# Reading a minibinder's interface with a Vibrio Ref nuclease

A tryptophan, with its broad indole ring, sits in a helix at one edge of the binding site on this target, a Ref family recombination enhancement nuclease from Vibrio. Its neighbors across the site mix greasy side chains with lysines, glutamates and histidines.

The target, possibly a single domain of the protein: MKGRTPTAEEKRIMDAIGRLPCIACWLHGRENPVISLHHVFGRVGERAHAYVLPLCCYHHDTLLEADKRAQYPDMIPIHAKGKYGGKAQWKIHNGTETELLFKVYKLSGLPLELLENIYPQHSEH

The starting minibinder, 89 residues long: MAEQIEEAIRELEQSFLSRLSELRRSGSSSRSDRESLRRRMRFMFEFMYYLLEKNKSDPETYRALLKLILSAYRRLTREFDELFRRFSQ

Co-folded model of the target and the binder:
């Protein structure tokens, strides 16, 4: 089953984070307010819509033009395939999704307690 | 579990070191690279300290995490400073 309707709380979280510019661009000293929300753990699980990052298209799902990639090596689409895409390569330039979730919650003024569930195994293994 | 949190900290350190290695290999690091990586390092350690504080009530885990964070801080600061020393003046 793909995706479920966000709860009222999830909608409030998505609205708050959706007001931020691209967090990856911001990390690199650039401001880009044209974003979409990247679901870090997909759209199906419990609280899945709470774990979102605001990303511009070039950090999310659109490959940057070849002649611009040397100037913006961080602009790697996290959903793309090949040498210049995917989560492994993205992480090298932009950090881990989990650390960025922490940052967007802080920037949005959201309770950090809402992120405690993304480490479900750290106390029980 | 302490091991899962320790792995997260090591992953954060490894990703940062991988970027420094790429810049070292390229031989053409810039002031913009320096500023981006400094900002990223700050955010990364803010997150690491958040994880540390969540384990404050477990002294064994807290001590282990603190040791890892301090080791990462020393290593990343040294590698960062070595790569960018011409811009520090």
């Amino acid at each position: 089953m793909k995706g479920r309707t966000p709860t009222a709380e999830e909608k409030r979280i998505m609205d708050a984070i959706g007001r931020l510019p691209c967090i990856a661009c911001w990390l690199h000293g650039r401001e880009n307010p044209v974003i979409s929300l990247h679901h870090v753990f997909g759209r199906v699980g419990e609280r899945a819509h709470a774990y979102v990052l605001p990303l511009c298209c070039y950090h999310h799902d659109t490959l940057l033009e070849a002649d611009k990639r040397a100037q913006y090596p961080d602009m790697i689409p996290i959903h793309a395939k090949g040498k210049y895409g995917g989560k492994a390569q993205w992480k090298i330039h932009n950090g881990t999704e989990t650390e960025l979730l922490f940052k967007v919650y802080k920037l949005s003024g959201l309770p950090l307690e809402l992120l405690e569930n993304i480490y479900p195994q750290h106390s029980e293994h | 579990m302490a091991e899962q949190i320790e792995e997260a900290i090591r992953e954060l350190e490894q990703s940062f070191l991988s970027r420094l290695s790429e810049l070292r290999r390229s031989g053409s690091s810039s002031r913009s690279d320096r500023e981006s990586l400094r900002r990223r390092m700050r955010f990364m350690f803010e997150f690491m300290y958040y994880l540390l504080e969540k384990n404050k009530s477990d002294p064994e885990t807290y001590r282990a995490l603190l040791k890892l964070i301090l080791s990462a801080y020393r290593r990343l600061t040294r590698e960062f400073d070595e790569l960018f020393r011409r811009f520090s003046q």

Nothing here is measured: the structures are predictions, and every outcome is inferred from them.

Two binder helices face the site. Helix 1 runs past the target's K91, I92, H93 and T96. Helix 2 stretches from that tryptophan, W26, across the target's E99 and F102 to L112 and Y119. Edits always refer to the binder. Each mutant is built on and compared with the template, meaning the best design so far, which is initially the starting sequence.

## The middle of helix 2

R39L/F47L ranks lower than the template. Binder R39 donates a hydrogen bond to the backbone of target L27, which leucine cannot do, although it touches W26 and L27. At position 47, the smaller leucine keeps the target's E99, F102 and Y119 but loses T98. Binder E11 also loses its salt bridge to target K91. Any of these losses could contribute.

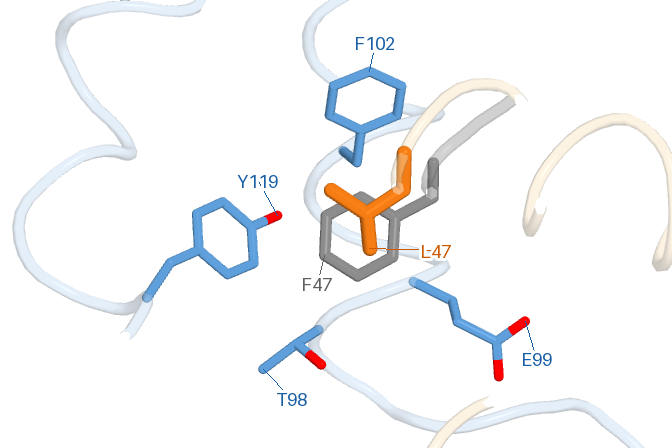
F47L, with the old side chain in gray, the new one in orange, and target T98, E99, F102 and Y119 in blue. Throughout, dashed lines are the polar contacts of just the one model drawn; some don't hold up in repeat predictions, and the text doesn't count them.

With S18R/R40E, predicted affinity is far lower. In the template, binder S18 touches target I92, while R40 lies against L27 and hydrogen-bonds to the backbone of K91 and I92. Backbone carbonyl oxygens accept hydrogen bonds, and glutamate has none to donate. The mutant cannot be placed reliably, so this explanation rests on the old contacts.

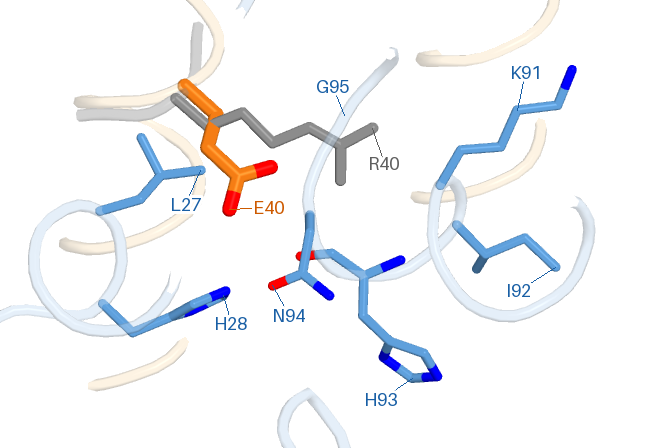
R40E beside target L27 and the K91–G95 stretch.

M1N/R40W comes out behind in the prediction. Again the pose is uncertain. Binder M1 bonds to target Q121 through backbone atoms, which asparagine also has. That puts more suspicion on W40, whose rigid ring is unlikely to reproduce arginine's branching hydrogen bonds.

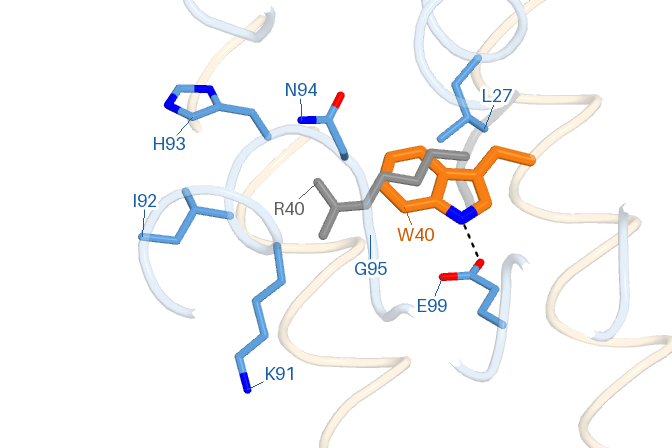
R40W with target L27, K91, I92 and E99.

L12Q/F43L is predicted to bind far more tightly. Binder Q12 keeps leucine's contacts with target T96 and E99 and adds a hydrogen bond to E99. Position 43 trades the target's W26 and L27 for E99 and F102, still touching K103. Binder E46 gives up its salt bridge to K103 and meets F102. A smaller residue at 43 may let the helix settle better, though the edits cannot be separated. This mutant becomes the template.

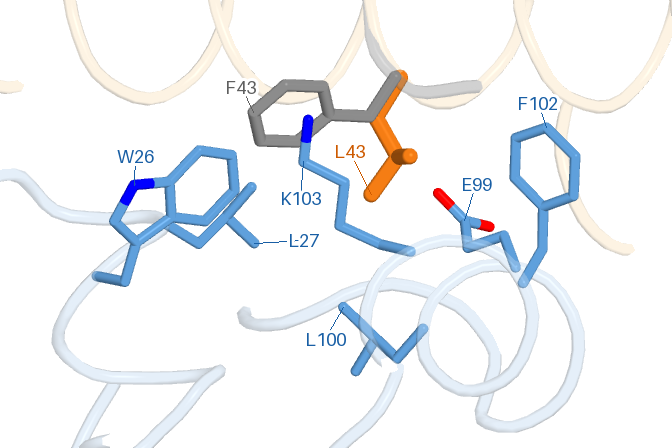
F43L among target W26, L27, E99, F102 and K103.

For E22Y/L43I, the modelled interaction gets much weaker. Binder E22 hydrogen-bonds to target H93, whereas tyrosine merely rests against it. Isoleucine at 43 touches target W26 in place of F102, and binder Q12 loses its bond to E99. New hydrogen bonds appear elsewhere, so the contacts do not readily explain a drop this large.

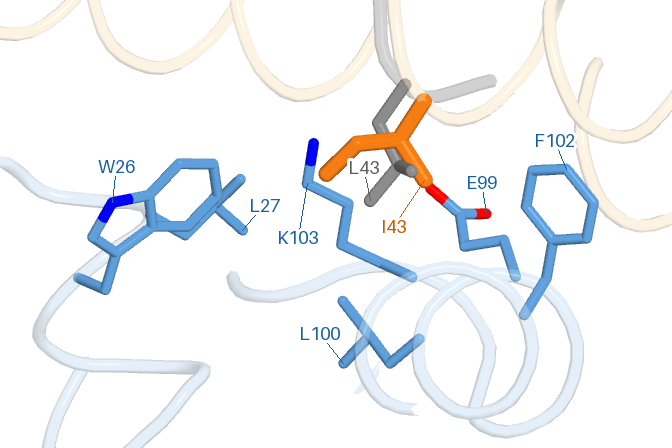
L43I near target W26, E99, F102 and K103.

R40I/F47S ranks far lower. No dependable pose emerges, but the chemistry suggests two costs. Isoleucine cannot make binder R40's bonds to the target backbone, and serine is too small and polar to replace the F47 ring against target T98, E99 and F102.

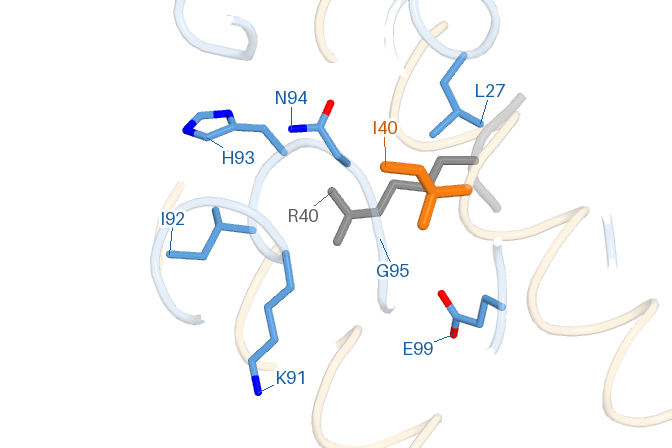
R40I alongside target L27, K91, I92 and G95.

## The flanks, from target H93 to L115

S18A/L43I/Y50W has higher predicted affinity. Binder W50 lacks tyrosine's hydrogen bond to the backbone of target L112, but its larger ring covers L115 as well as F102 and L112, a plausible gain on so nonpolar a patch. A18 still touches target I92, and alanine generally favors helices. I43 retains target E99 and K103. L43I has now appeared in both a loss and a gain, so its partners or context evidently matter. All three edits enter the template.

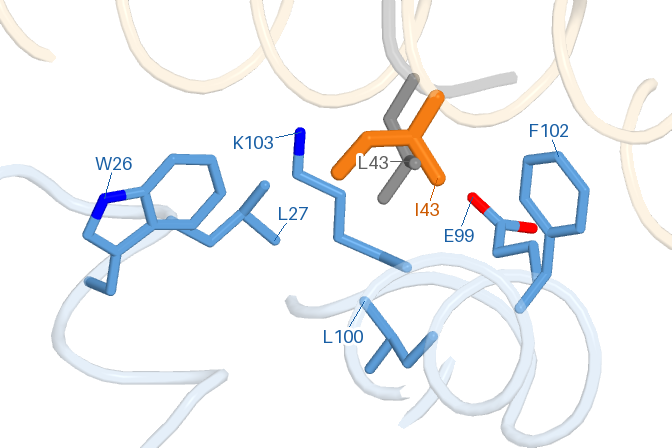
L43I with target E99, F102 and K103.

R40M/I43F falls far behind in the prediction. Binder R40 has been touching the target's L27, N94 and G95 while bonding to the K91 and I92 backbone. Methionine keeps none of this and meets H28 instead. Phenylalanine at 43 returns to target W26 and leaves E99. The edits may together unseat the middle of the helix.

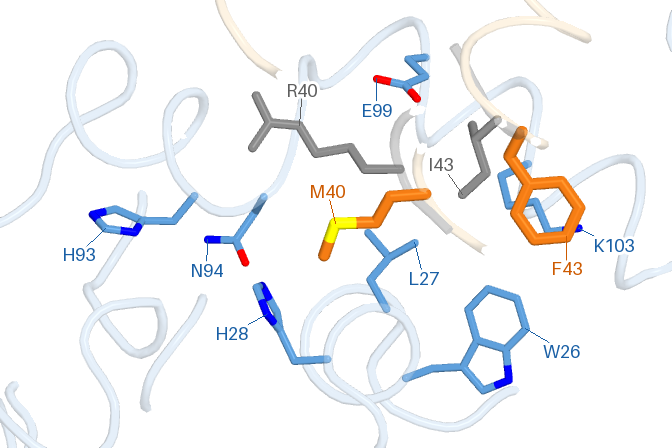
R40M and I43F near target W26, L27, H28, E99 and K103.

The modelled interaction gets stronger with Q12M/E22W. Binder M12 lies along target T96 and E99 as glutamine did, and Q12's hydrogen bond was already absent, so little is given up. W22 sacrifices a hydrogen bond to target H93 but spans both H93 and P73. Aromatic rings often sit well on proline, and this extra reach, which Y22 lacked, may help. Both edits are carried forward.

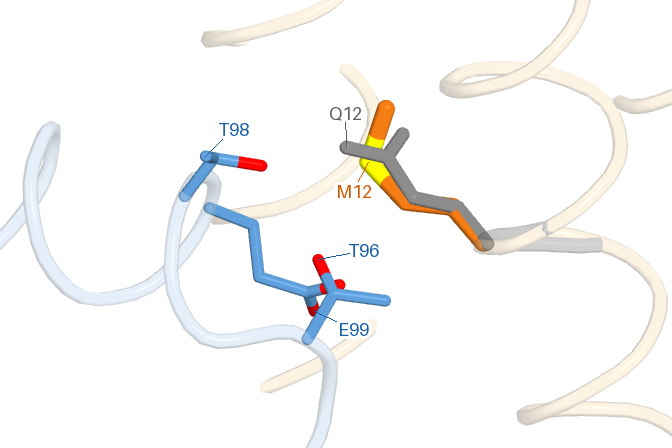
Q12M against target T96, T98 and E99.

R19L/W22T/W50I is predicted to bind much more weakly. Its placement is too uncertain to read. Leucine cannot supply binder R19's hydrogen bond to target H93, and the other edits shrink the rings covering the target's P73 and its F102, L112 and L115 patch. Lost coverage on both flanks is a reasonable guess.

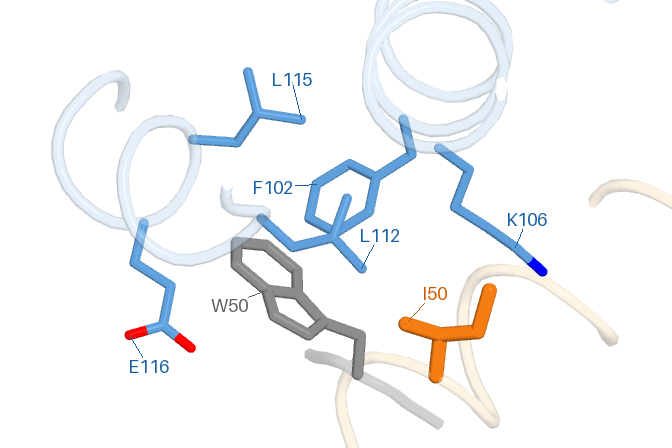
W50I facing target F102, L112 and L115.

## Around target E99 and I92

S32H/F47Y leaves predicted affinity about the same. Binder S32 only grazes target H28, and histidine finds no lasting partner. Y47 keeps the target's T98, E99 and F102, exchanging nonpolar contact with I118 and Y119 for a hydrogen bond to Y119. Either ring seems acceptable here, and the template stays unchanged.

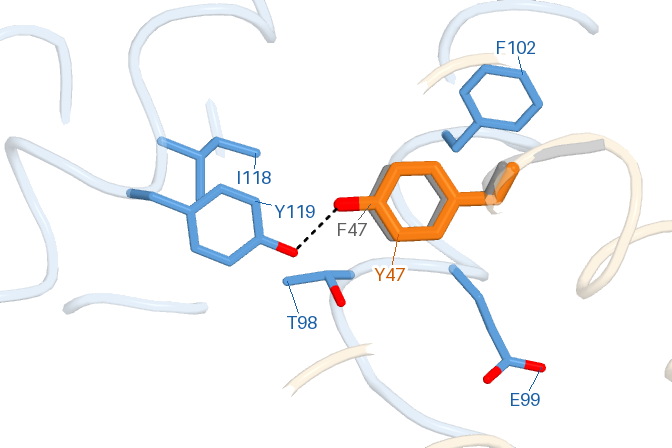
F47Y among target T98, E99, F102, I118 and Y119.

Predicted affinity is far lower for R40H/M44E. Binder H40 hydrogen-bonds to target E99 but no longer to the K91 and I92 backbone, probably because it lacks arginine's reach. Binder M44 only brushes E99, and glutamate there brings two negative charges together. Both effects are plausibly costly.

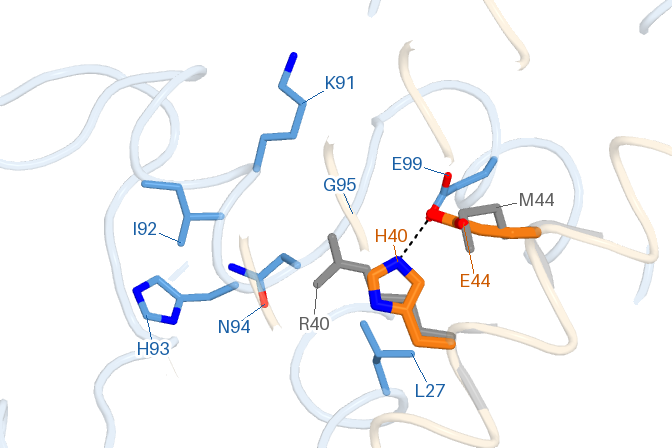
R40H and M44E with target K91, I92 and E99.

A18M/R19I ranks about level with the template and is not kept. Methionine at 18 touches target I92 just as alanine does. Binder I19 loses arginine's hydrogen bond to target H93 but nestles against I92 and H93. That bond therefore appears dispensable, at least in this pairing.

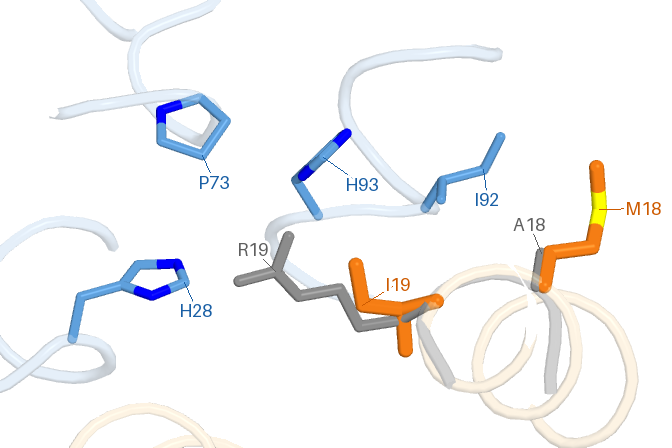
A18M and R19I beside target I92 and H93.

A8V/R19F/M44F comes out far behind in the prediction. Binder V8 adds target T98 to its Y119 contact, F19 touches I92 without engaging H93, and F44 has no steady partner. Binder S36 loses its hydrogen bonds to target L27 and H28, while S32 gains others nearby. The added bulk may shift the helices, but no single cause stands out.

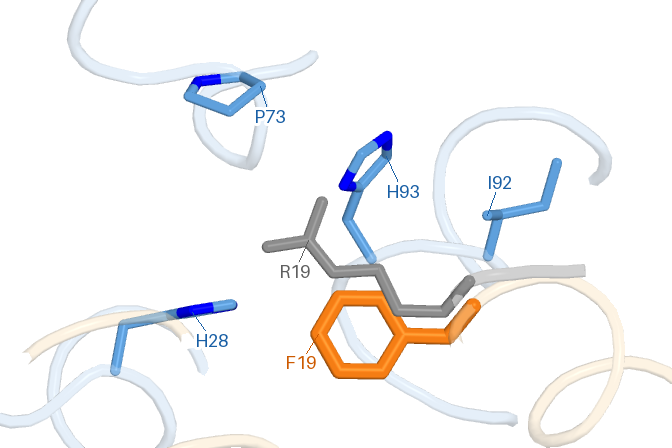
R19F near target H28, P73, I92 and H93.

With R40I/I43M, the modelled interaction gets far weaker. Of arginine's partners, binder I40 retains only target L27. M43 broadens its contacts, adding the target's L27 and L100 to E99 and K103. This extra nonpolar contact apparently cannot make up for the missing backbone hydrogen bonds.

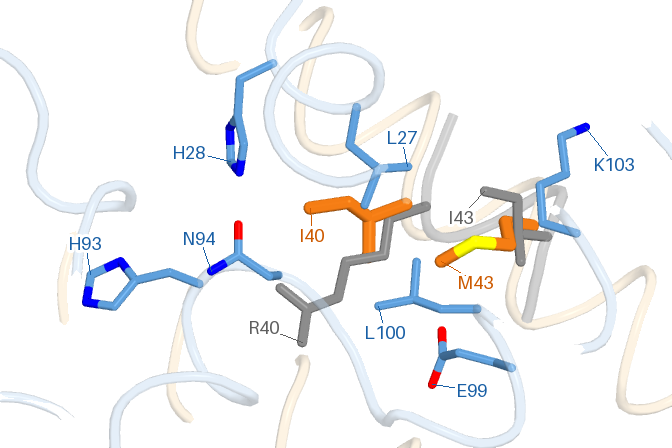
R40I and I43M around target L27, E99, L100 and K103.

S15A/R40P/L51R ranks much lower. Binder A15 stays against target K91, and R51 leaves the target's Y119 for E116, bonding to its backbone. P40 holds on to target L27 alone. Proline both removes arginine's hydrogen bonds and tends to kink a helix, making it the likeliest culprit.

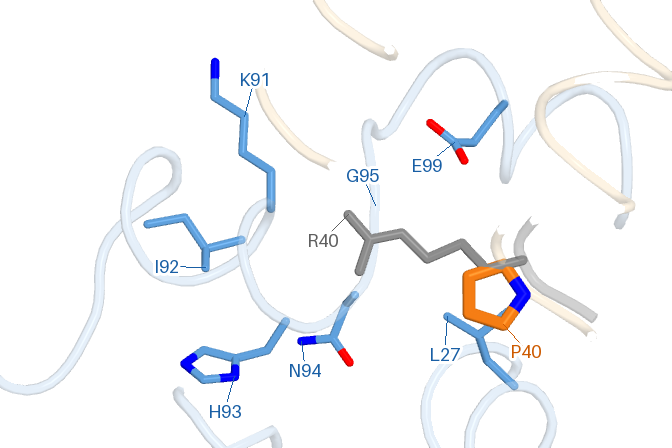
R40P next to target L27, K91, I92 and G95.

## The start of helix 1 and the target's tail

Q4K/E35R is predicted to bind about as tightly as the template, which stays in place. Binder K4 keeps glutamine's contact with target Y119 but drops its hydrogen bond to H122. Position 35 has no consistent target partner with either charge, which may explain why reversing it matters so little.

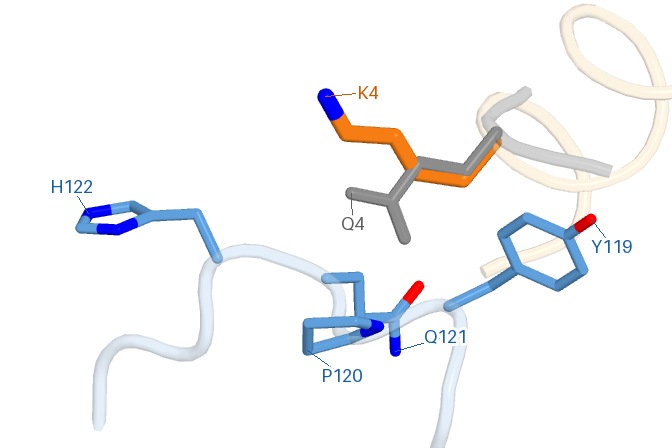
Q4K by target Y119, P120, Q121 and H122.

Q4S/S15A also draws level in the prediction and is set aside. The short serine at 4 scarcely reaches target Y119 and makes no bond to H122, while binder A15 still meets target K91. Neither original side chain looks essential, which suggests that S15A was not the main problem in S15A/R40P/L51R.

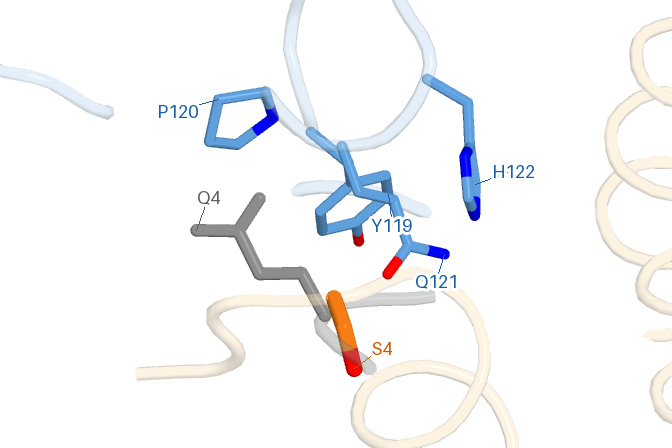
Q4S with the target's Y119–H122 segment.

Q4W/A18I/R19H has lower predicted affinity. Binder W4 touches target Y119, but its neighbors I5 and A8 lose that contact, perhaps displaced by the large ring. I18 still meets target I92, and H19 bonds to the I92 backbone while leaning on H93. Binder E11 also slips from target K91, so the cost may be spread along helix 1.

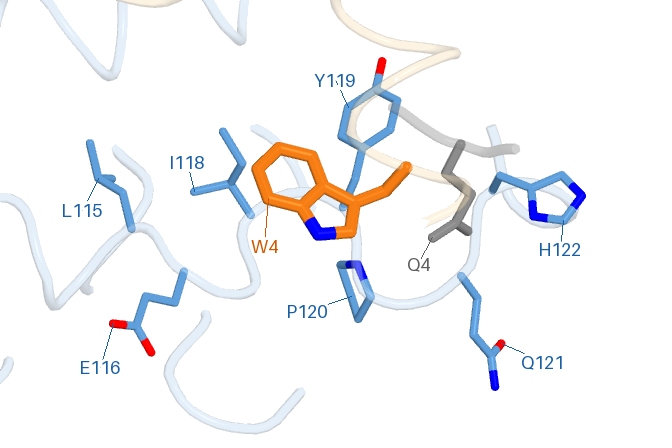
Q4W near target I118, Y119, P120 and H122.

## The whole interface

The best design overall is the template established by Q12M/E22W. Relative to the start it carries L12M/S18A/E22W/F43I/Y50W, ranks far higher and has a confidently predicted interface.

Its sequence: MAEQIEEAIREMEQSFLARLSWLRRSGSSSRSDRESLRRRMRIMFEFMYWLLEKNKSDPETYRALLKLILSAYRRLTREFDELFRRFSQ

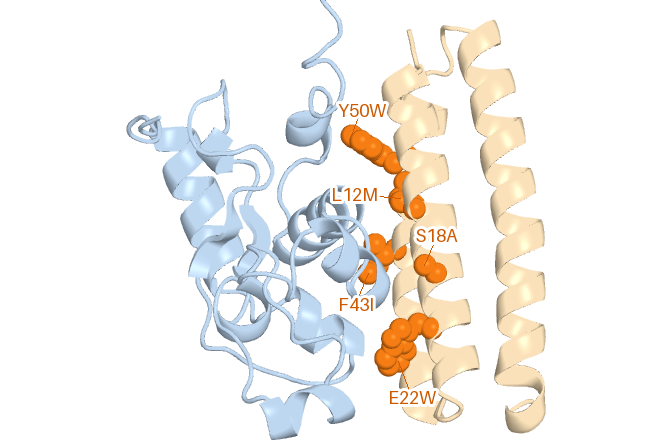
The final complex, with the target in pale blue, the binder in pale orange and the side chains that differ from the start as orange spheres.

The predictions most consistently favor arginine at binder position 40, bonding to the backbone of target K91 and I92. Every mutant replacing it falls behind, although each also carries other edits.

Around that anchor, they favor a medium aliphatic residue at 43 against target E99 and K103, and an aromatic ring at 47 over T98, E99 and F102. The best design adds tryptophan at 50 for the target's F102, L112 and L115, tryptophan at 22 for P73 and H93, and methionine at 12 along T96 and E99. These edits arrive in combinations, so their individual shares are uncertain. The design also retains salt bridges from binder E11 to target K91 and from binder E46 to target K106.

Binder positions 4, 15, 18, 19, 32 and 35 tolerate at least some substitutions. The predictions argue against replacing R40, shrinking the rings at 22, 47 and 50, placing an acid at 44 beside target E99, and adding bulk at several helix 1 positions at once.